# Mutating a nanobody against succinyl-diaminopimelate desuccinylase

The target is succinyl-diaminopimelate desuccinylase from Reinekea.

Target sequence, possibly a single domain: MSNAPDIEIYIQELSTDRAIAWLESIFSEVKVAQKKKGMPKKAQPLTINWQGATIPAVVFEDVVPGFTSIWLDSPSLPWSDDRECASAAAQFLDLTVRVTAGSWQQDDNGDAWIEVLPNGSTHEISWKTD

Starting nanobody, numbered sequentially rather than by an antibody scheme: QVQLVESGGGLVQPGGSLRLSCAASGFSIRYRGMNWVRQPPGKGLEWVSGIPQLTDPATYADSVEGRFTIIRDNDKKMVYLQMTSLKTEDTAVYYCARESGFFDFSDDPDLDVEGQGTQVTVSS

Predicted complex (target, then binder):
Amino acid sequence: MSNAPDIEIYIQELSTDRAIAWLESIFSEVKVAQKKKGMPKKAQPLTINWQGATIPAVVFEDVVPGFTSIWLDSPSLPWSDDRECASAAAQFLDLTVRVTAGSWQQDDNGDAWIEVLPNGSTHEISWKTD
Amino acid sequence: QVQLVESGGGLVQPGGSLRLSCAASGFSIRYRGMNWVRQPPGKGLEWVSGIPQLTDPATYADSVEGRFTIIRDNDKKMVYLQMTSLKTEDTAVYYCARESGFFDFSDDPDLDVEGQGTQVTVSS
Repeated sequence: MSNAPDIEIYIQELSTDRAIAWLESIFSEVKVAQKKKGMPKKAQPLTINWQGATIPAVVFEDVVPGFTSIWLDSPSLPWSDDRECASAAAQFLDLTVRVTAGSWQQDDNGDAWIEVLPNGSTHEISWKTD
Repeated sequence: QVQLVESGGGLVQPGGSLRLSCAASGFSIRYRGMNWVRQPPGKGLEWVSGIPQLTDPATYADSVEGRFTIIRDNDKKMVYLQMTSLKTEDTAVYYCARESGFFDFSDDPDLDVEGQGTQVTVSS
């Protein structure tokens, strides 16, 4: 279980409340988890229950200026990869979503991303997030 | 599949510098605390440095503070250990390690994934 890939997507201008509402529309239970001392103020950890599994998650506003990340740590998600998750989020939220374009099996150059629009179209972009 | 692979070790003279790399695959290093630990010859594991999940304030063992710098590059899924002013007592196998559990936020992080290690030898 600890070796399974995670899901990580970046959504333009998403508030934490909207992120939680979206996750609640998919998963049976979404709980706000206790923040650890020293965590960024805009990072909200969550616990999600799905099909008997507990999934840790984080919503992090302005992790990159103007973008909120959603991170999910589970092999048992409704999506097989970041792109499927990004397409679902973009459509539901009516917001632009970005995911890394690189292979998660190899070194990522860090600059290659895929931008997913609400209408389902995708574009490769170069994006520096540091 | 979750994996950590260390590289960059080697033989250096005292006072020298070396940068270790840790390539992560199968998970995002932004949301996990990442650490370097080392095993000197004939001794147990000793913690060297760490970067907590979601944040950048790094921490260091007293023996390396001011000489070593841990660096996390979330986009490239890389953790580095920049070592300077190396001493013979820095000779060890160095391991990159991921902190376990995110839920519990314990004071003493458990490590659940580590690489195979990279040998650093500091010798005249």

Nothing here is measured; every structure and outcome is a computed prediction.

## 1. Binder Arg98 and Phe102

With aspartate in place of Arg98 and methionine in place of Phe102, the binder is predicted to bind about as well as the starting design, our first reference.

Arg98 hydrogen-bonds to the backbone of target Ser2, while aspartate finds no lasting partner. Phe102 rests against target Pro56, Val58 and Trp71, whereas methionine only grazes Lys36 and Pro56. Binder Val2 also leaves target Asn3. New packing between binder Arg32 and target Trp71 may offset some of these losses. The reference stays.

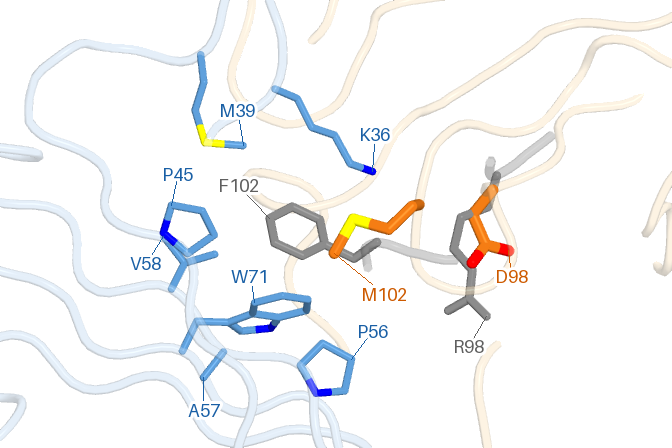
Methionine in place of Phe102 and aspartate in place of Arg98, with target Pro56, Val58 and Trp71; old side chains are gray, new ones orange and target residues blue. In every panel, a dashed line is a polar contact in that particular model; the text counts only contacts that most of the models share.

## 2. Binder Arg30 and Tyr31

The predicted effect of leucine in place of Arg30 and arginine in place of Tyr31 is a large reduction in binding.

In the reference, Arg30 forms a salt bridge with target Glu8, hydrogen-bonds to Tyr10 and leans on Val63. Tyr31 lies against target Glu8, Val58 and Trp71 and hydrogen-bonds to Ser69. Leucine cannot supply the charge, nor arginine the aromatic ring, so either mutation could be responsible. The candidate cannot be placed reliably on the target and is dropped.

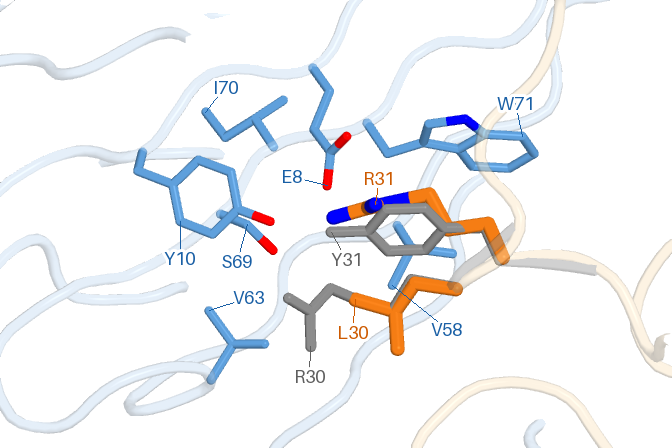
Leucine in place of Arg30 and arginine in place of Tyr31, overlaid on the reference pose with target Glu8, Tyr10 and Trp71.

## 3. Binder Gly26 and Tyr31

Putting lysine in place of Gly26 and arginine in place of Tyr31 should make binding far weaker.

Gly26 only skims target Ala4, Pro5 and Asp6, and the candidate's own contacts are uncertain. Suspicion falls on Arg31, shared with the previous candidate: a flexible, charged side chain probably suits target Val58 and Trp71 less well than a ring does. Neither mutation is kept.

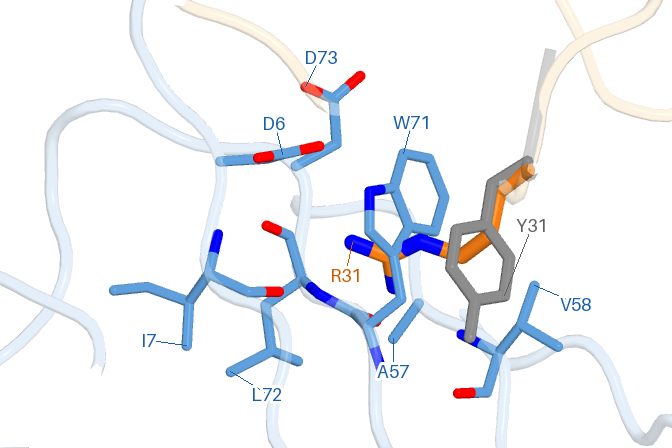
Arginine in place of Tyr31, overlaid on the reference pose with target Val58, Trp71 and Asp73.

## 4. Binder Tyr31 and Arg98

Once it has phenylalanine in place of Tyr31 and histidine in place of Arg98, the binder is expected to hold the target more loosely.

Phenylalanine keeps the ring but lacks the hydroxyl for bonding to target Ser69, and histidine may be too short to reach target Ser2. With paired mutations and no trustworthy model of the complex, both explanations are tentative. The reference stands.

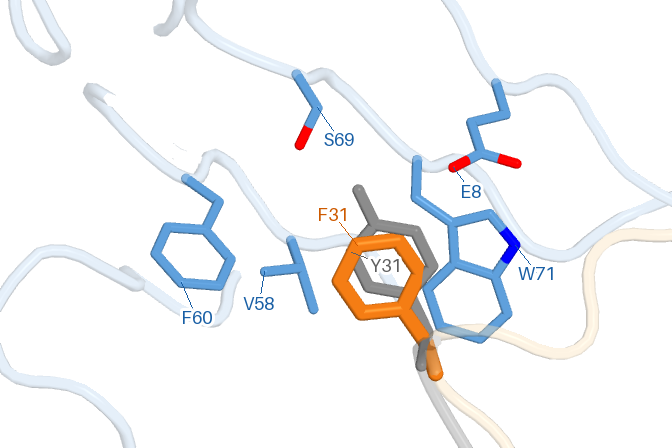
Phenylalanine in place of Tyr31, with target Glu8, Ser69 and Trp71.

## 5. Binder Pro52 and Phe105

Judged against the reference, the computed effect of isoleucine in place of Pro52 and aspartate in place of Phe105 is an improvement in binding.

Pro52 has no stable partner, while isoleucine just reaches target Lys37. Phe105 lies against target Lys36, which aspartate touches only lightly, and binder Phe102 gains packing with target Met39. A negative charge plausibly suits this lysine-rich loop, though the credit cannot be assigned to either mutation. Both enter the new reference.

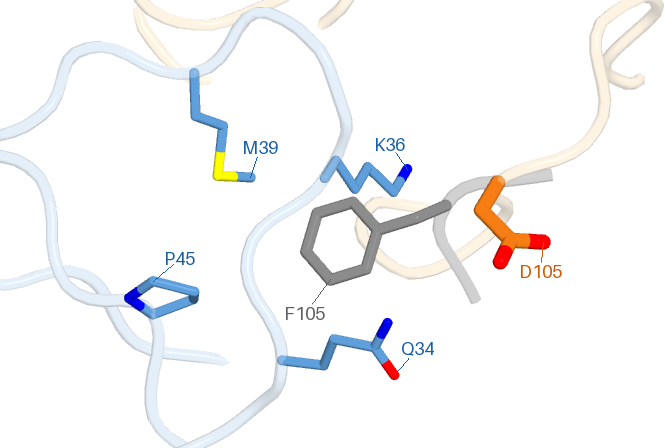
Aspartate in place of Phe105, with target Lys36 and Met39.

## 6. Binder Gly26

Introducing threonine in place of Gly26 is predicted to tighten binding.

Glycine merely brushes target Pro5 and Asp6, while threonine settles against Pro5. Binder Ser28 also gains packing with target Glu8. The likely benefit is a small side chain covering proline's nonpolar ring where glycine has none to offer. Thr26 is carried forward.

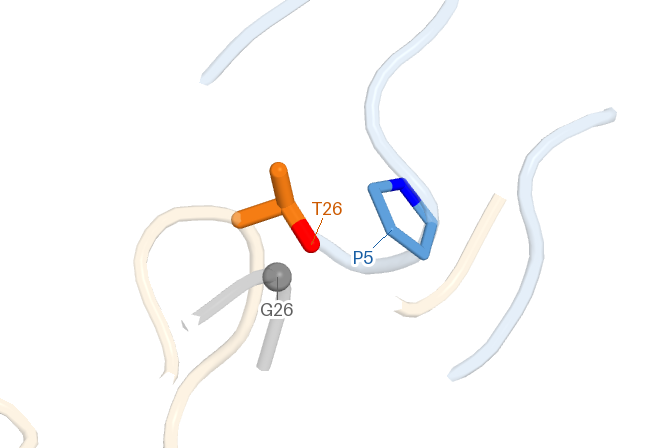
Threonine in place of Gly26, with target Pro5.

## 7. Binder Pro57 and Asp112

With isoleucine in place of Pro57 and glutamate in place of Asp112, the binder is modelled as binding more tightly.

Neither position makes lasting contact with the target before or after, so the contacts do not explain the gain. This candidate becomes the reference.

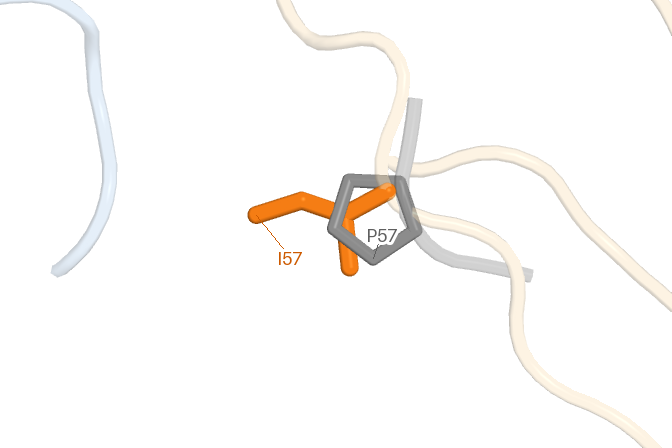
Isoleucine in place of Pro57, with no target residue near enough to draw.

## 8. Binder Thr26 and Gln53

The expected effect of glycine in place of Thr26 and valine in place of Gln53 is a steep drop in binding.

Glycine gives up the close fit against target Pro5, and valine loses glutamine's hydrogen bond to target Lys36. Other contacts go too: binder Ser28 stops packing against target Glu8, binder Tyr31 loses a hydrogen bond to that glutamate, and binder Arg30 leaves target Phe60.

Target Asp130 gains a salt bridge with binder Arg30 and a hydrogen bond with the backbone of binder Asn74, but also sits near the like charge of binder Asp73. Undoing candidate 6 probably explains part of the drop. The reference is unchanged.

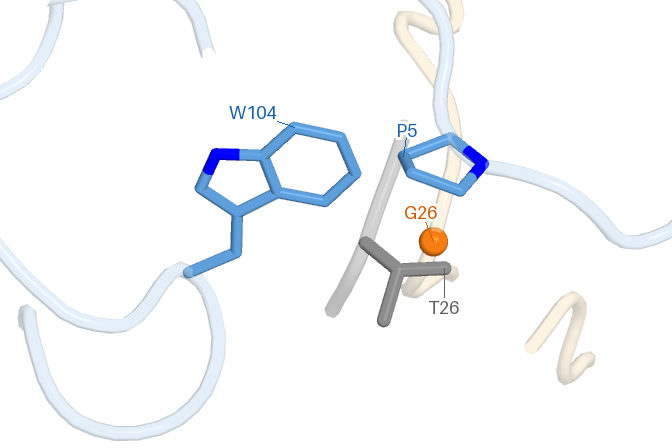
Glycine in place of Thr26, with target Pro5 and Trp104.

## 9. Binder Tyr31

Putting valine in place of Tyr31 is predicted to make binding much weaker.

In this reference, the tyrosine hydrogen-bonds to target Glu8 and Ser69 while nestling against Glu8, Val58 and Trp71. With valine, no dependable binding arrangement emerges. This lone mutation shows that position 31 matters in its own right, presumably because a short, nonpolar side chain can neither span the patch nor bond to its polar edge. Tyrosine stays.

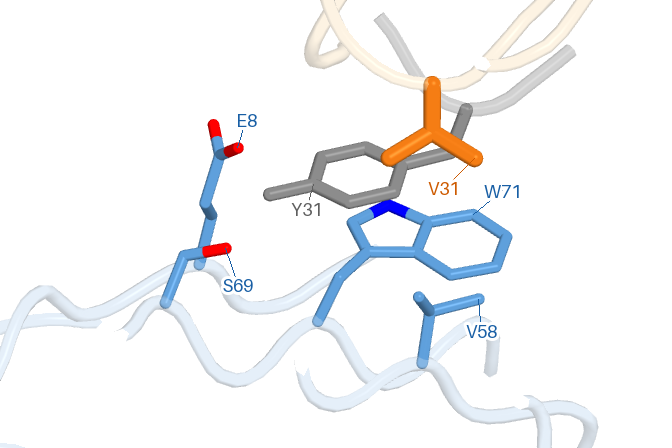
Valine in place of Tyr31, with target Glu8, Val58, Ser69 and Trp71.

## 10. Binder Thr55

Given serine in place of Thr55, the binder is expected to bind much as before.

Both side chains sit at the fringe of target Gly38 and Pro40, so threonine's extra methyl group seems to matter little. Binder Ile52 gains packing with target Gly38, while binder Phe102 loses it with target Met39. The reference keeps threonine.

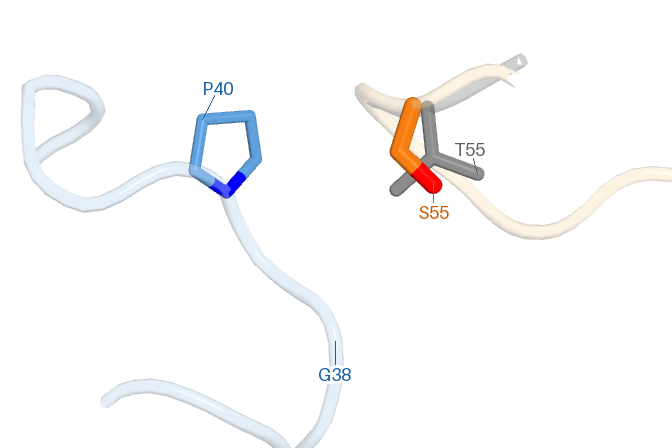
Serine in place of Thr55, with target Gly38 and Pro40.

## 11. Binder Thr55 and Asp110

The computed effect on binding of serine in place of Thr55 and glutamate in place of Asp110 is roughly neutral.

Serine grazes target Gly38 but no longer Pro40, and binder Ile52 again settles against that glycine. Position 110 keeps its charge and still has no regular partner, consistent with so little change. Neither mutation is adopted.

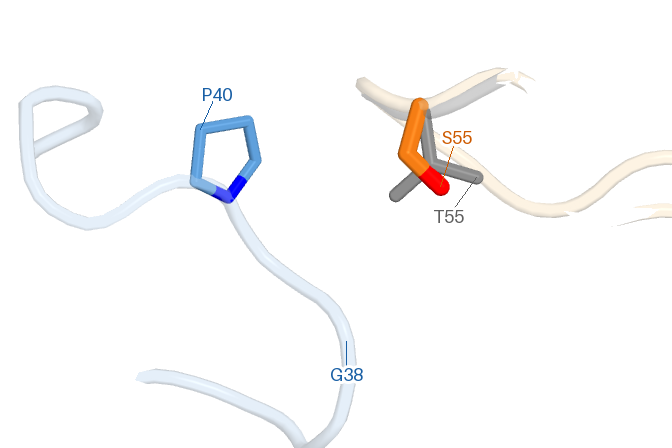
Serine in place of Thr55, shown beside target Gly38 and Pro40.

## 12. Binder Tyr31 and Arg32

Adding tryptophan in place of Tyr31 and isoleucine in place of Arg32 is expected to weaken binding greatly.

Tryptophan is aromatic, but it is bulkier than tyrosine and lacks its hydroxyl. Isoleucine cannot reproduce Arg32's salt bridge with target Asp73. Either could hurt, and the modelled complex is too uncertain to show new contacts. The candidate is set aside.

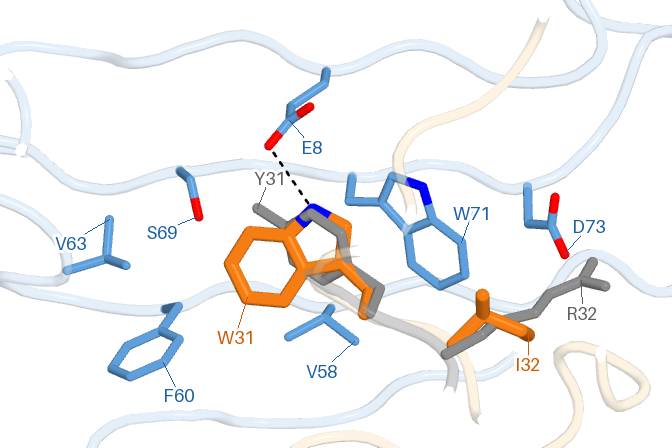
Tryptophan in place of Tyr31 and isoleucine in place of Arg32, with target Glu8, Ser69, Trp71 and Asp73.

## 13. Binder Gln53 and Gly101

Once it carries alanine in place of Gln53 and aspartate in place of Gly101, the binder is predicted to grip the target more tightly.

Alanine gives up the hydrogen bond to target Lys36 and keeps only a glancing contact. Position 101 has no consistent partner in either form.

The gain may be indirect: binder Glu99 now forms a salt bridge with target Lys36, and binder Asp105 hydrogen-bonds to the backbone of target Lys37. These appear to outweigh lost contacts between binder Phe102 and target Met39, binder Phe103 and target Ala33, and the backbone of binder Asp104 and target Lys36. Both mutations join the reference, their separate roles unresolved.

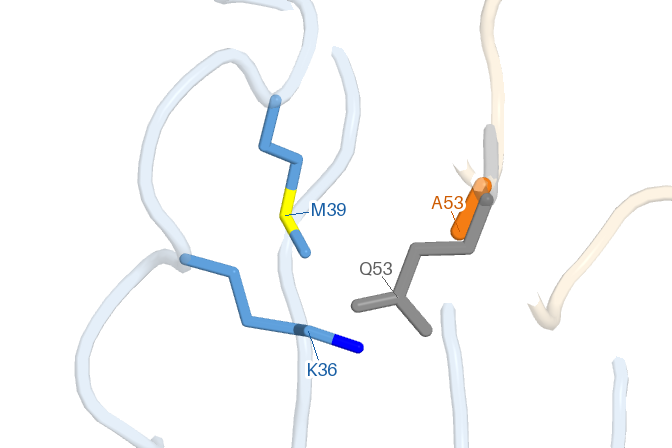
Alanine in place of Gln53, with target Lys36 and Met39.

## 14. Binder Ser28

Against the new reference, the predicted effect of threonine in place of Ser28 is a reduction in binding.

Threonine keeps the backbone hydrogen bond to target Asp6 and the packing against Glu8, but its side-chain hydrogen bond switches from Glu8 to Asp6. The added methyl group may be redirecting the hydroxyl. The salt bridge between binder Glu99 and target Lys36 also disappears. Serine stays.

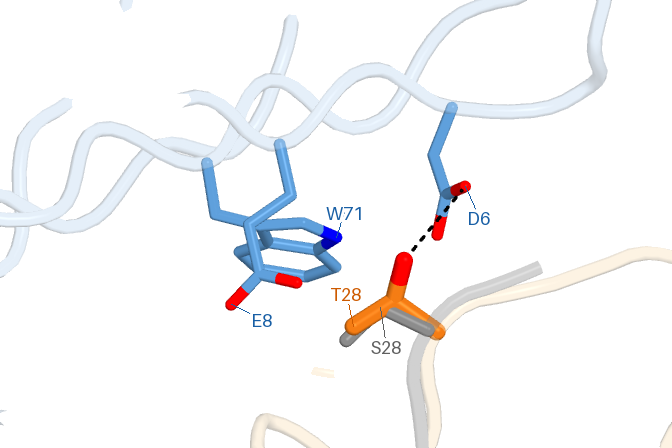
Threonine in place of Ser28, with target Asp6, Glu8 and Trp71.

## 15. Binder Thr26 and Arg32

Putting glycine in place of Thr26 and tyrosine in place of Arg32 is predicted to leave binding far weaker.

Glycine again loosens the contact with target Pro5. Tyrosine rests on target Trp71 and hydrogen-bonds to Asp73, but cannot form arginine's salt bridge. Binder Ser28 trades packing against target Glu8 for a hydrogen bond to Asp6, and binder Lys76 loses its packing with target Gly110. Removing Thr26 is probably costly by itself, so tyrosine's share is unclear. Neither mutation is kept.

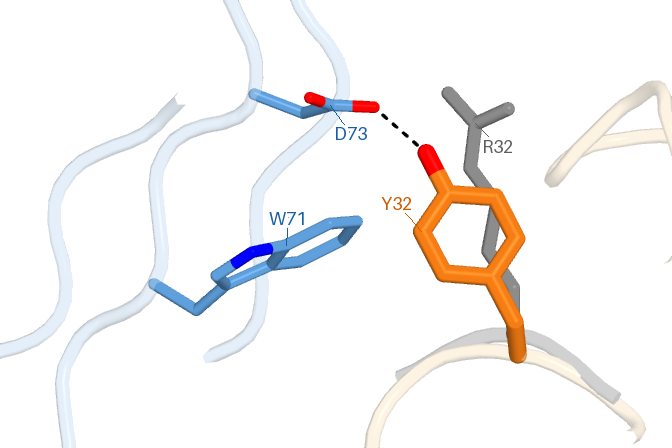
Tyrosine in place of Arg32, with target Trp71 and Asp73.

## The final design

Candidate 13 is the best overall, with a confidently modelled interface and far better predicted binding than the start. It carries Thr26, Ile52, Ala53, Ile57, Asp101, Asp105 and Glu112.

Final sequence: QVQLVESGGGLVQPGGSLRLSCAASTFSIRYRGMNWVRQPPGKGLEWVSGIIALTDIATYADSVEGRFTIIRDNDKKMVYLQMTSLKTEDTAVYYCARESDFFDDSDDPDLEVEGQGTQVTVSS

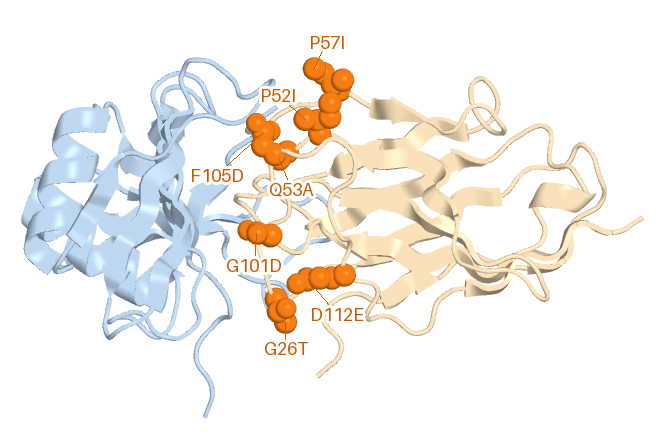
The final complex, with the target pale blue, the binder pale orange and side chains that differ from the start as orange spheres.

## What this target wants from a binder

The predictions favor tyrosine at binder position 31, with a ring for target Val58 and Trp71 and a hydroxyl for Glu8 and Ser69. Arginines at binder positions 30 and 32 flank it, pairing with target Glu8 and Asp73, though each is only replaced alongside another mutation. Nearby, threonine is preferred over glycine at 26, covering target Pro5, and serine over threonine at 28, bonding to target Glu8.

In the best model, binder Leu54, Phe102 and Phe103 cover nonpolar surface that includes target Met39, Pro56 and Phe60. The acidic binder residues Glu99, Asp105 and Asp107 meet target Lys36 and Lys37, suggesting that negative charge suits this loop.

The predictions argue most clearly against replacing Tyr31, returning position 26 to glycine or branching the side chain at 28, and more tentatively against removing the flanking arginines. Conservative mutations at binder positions 55 and 110 make little computed difference.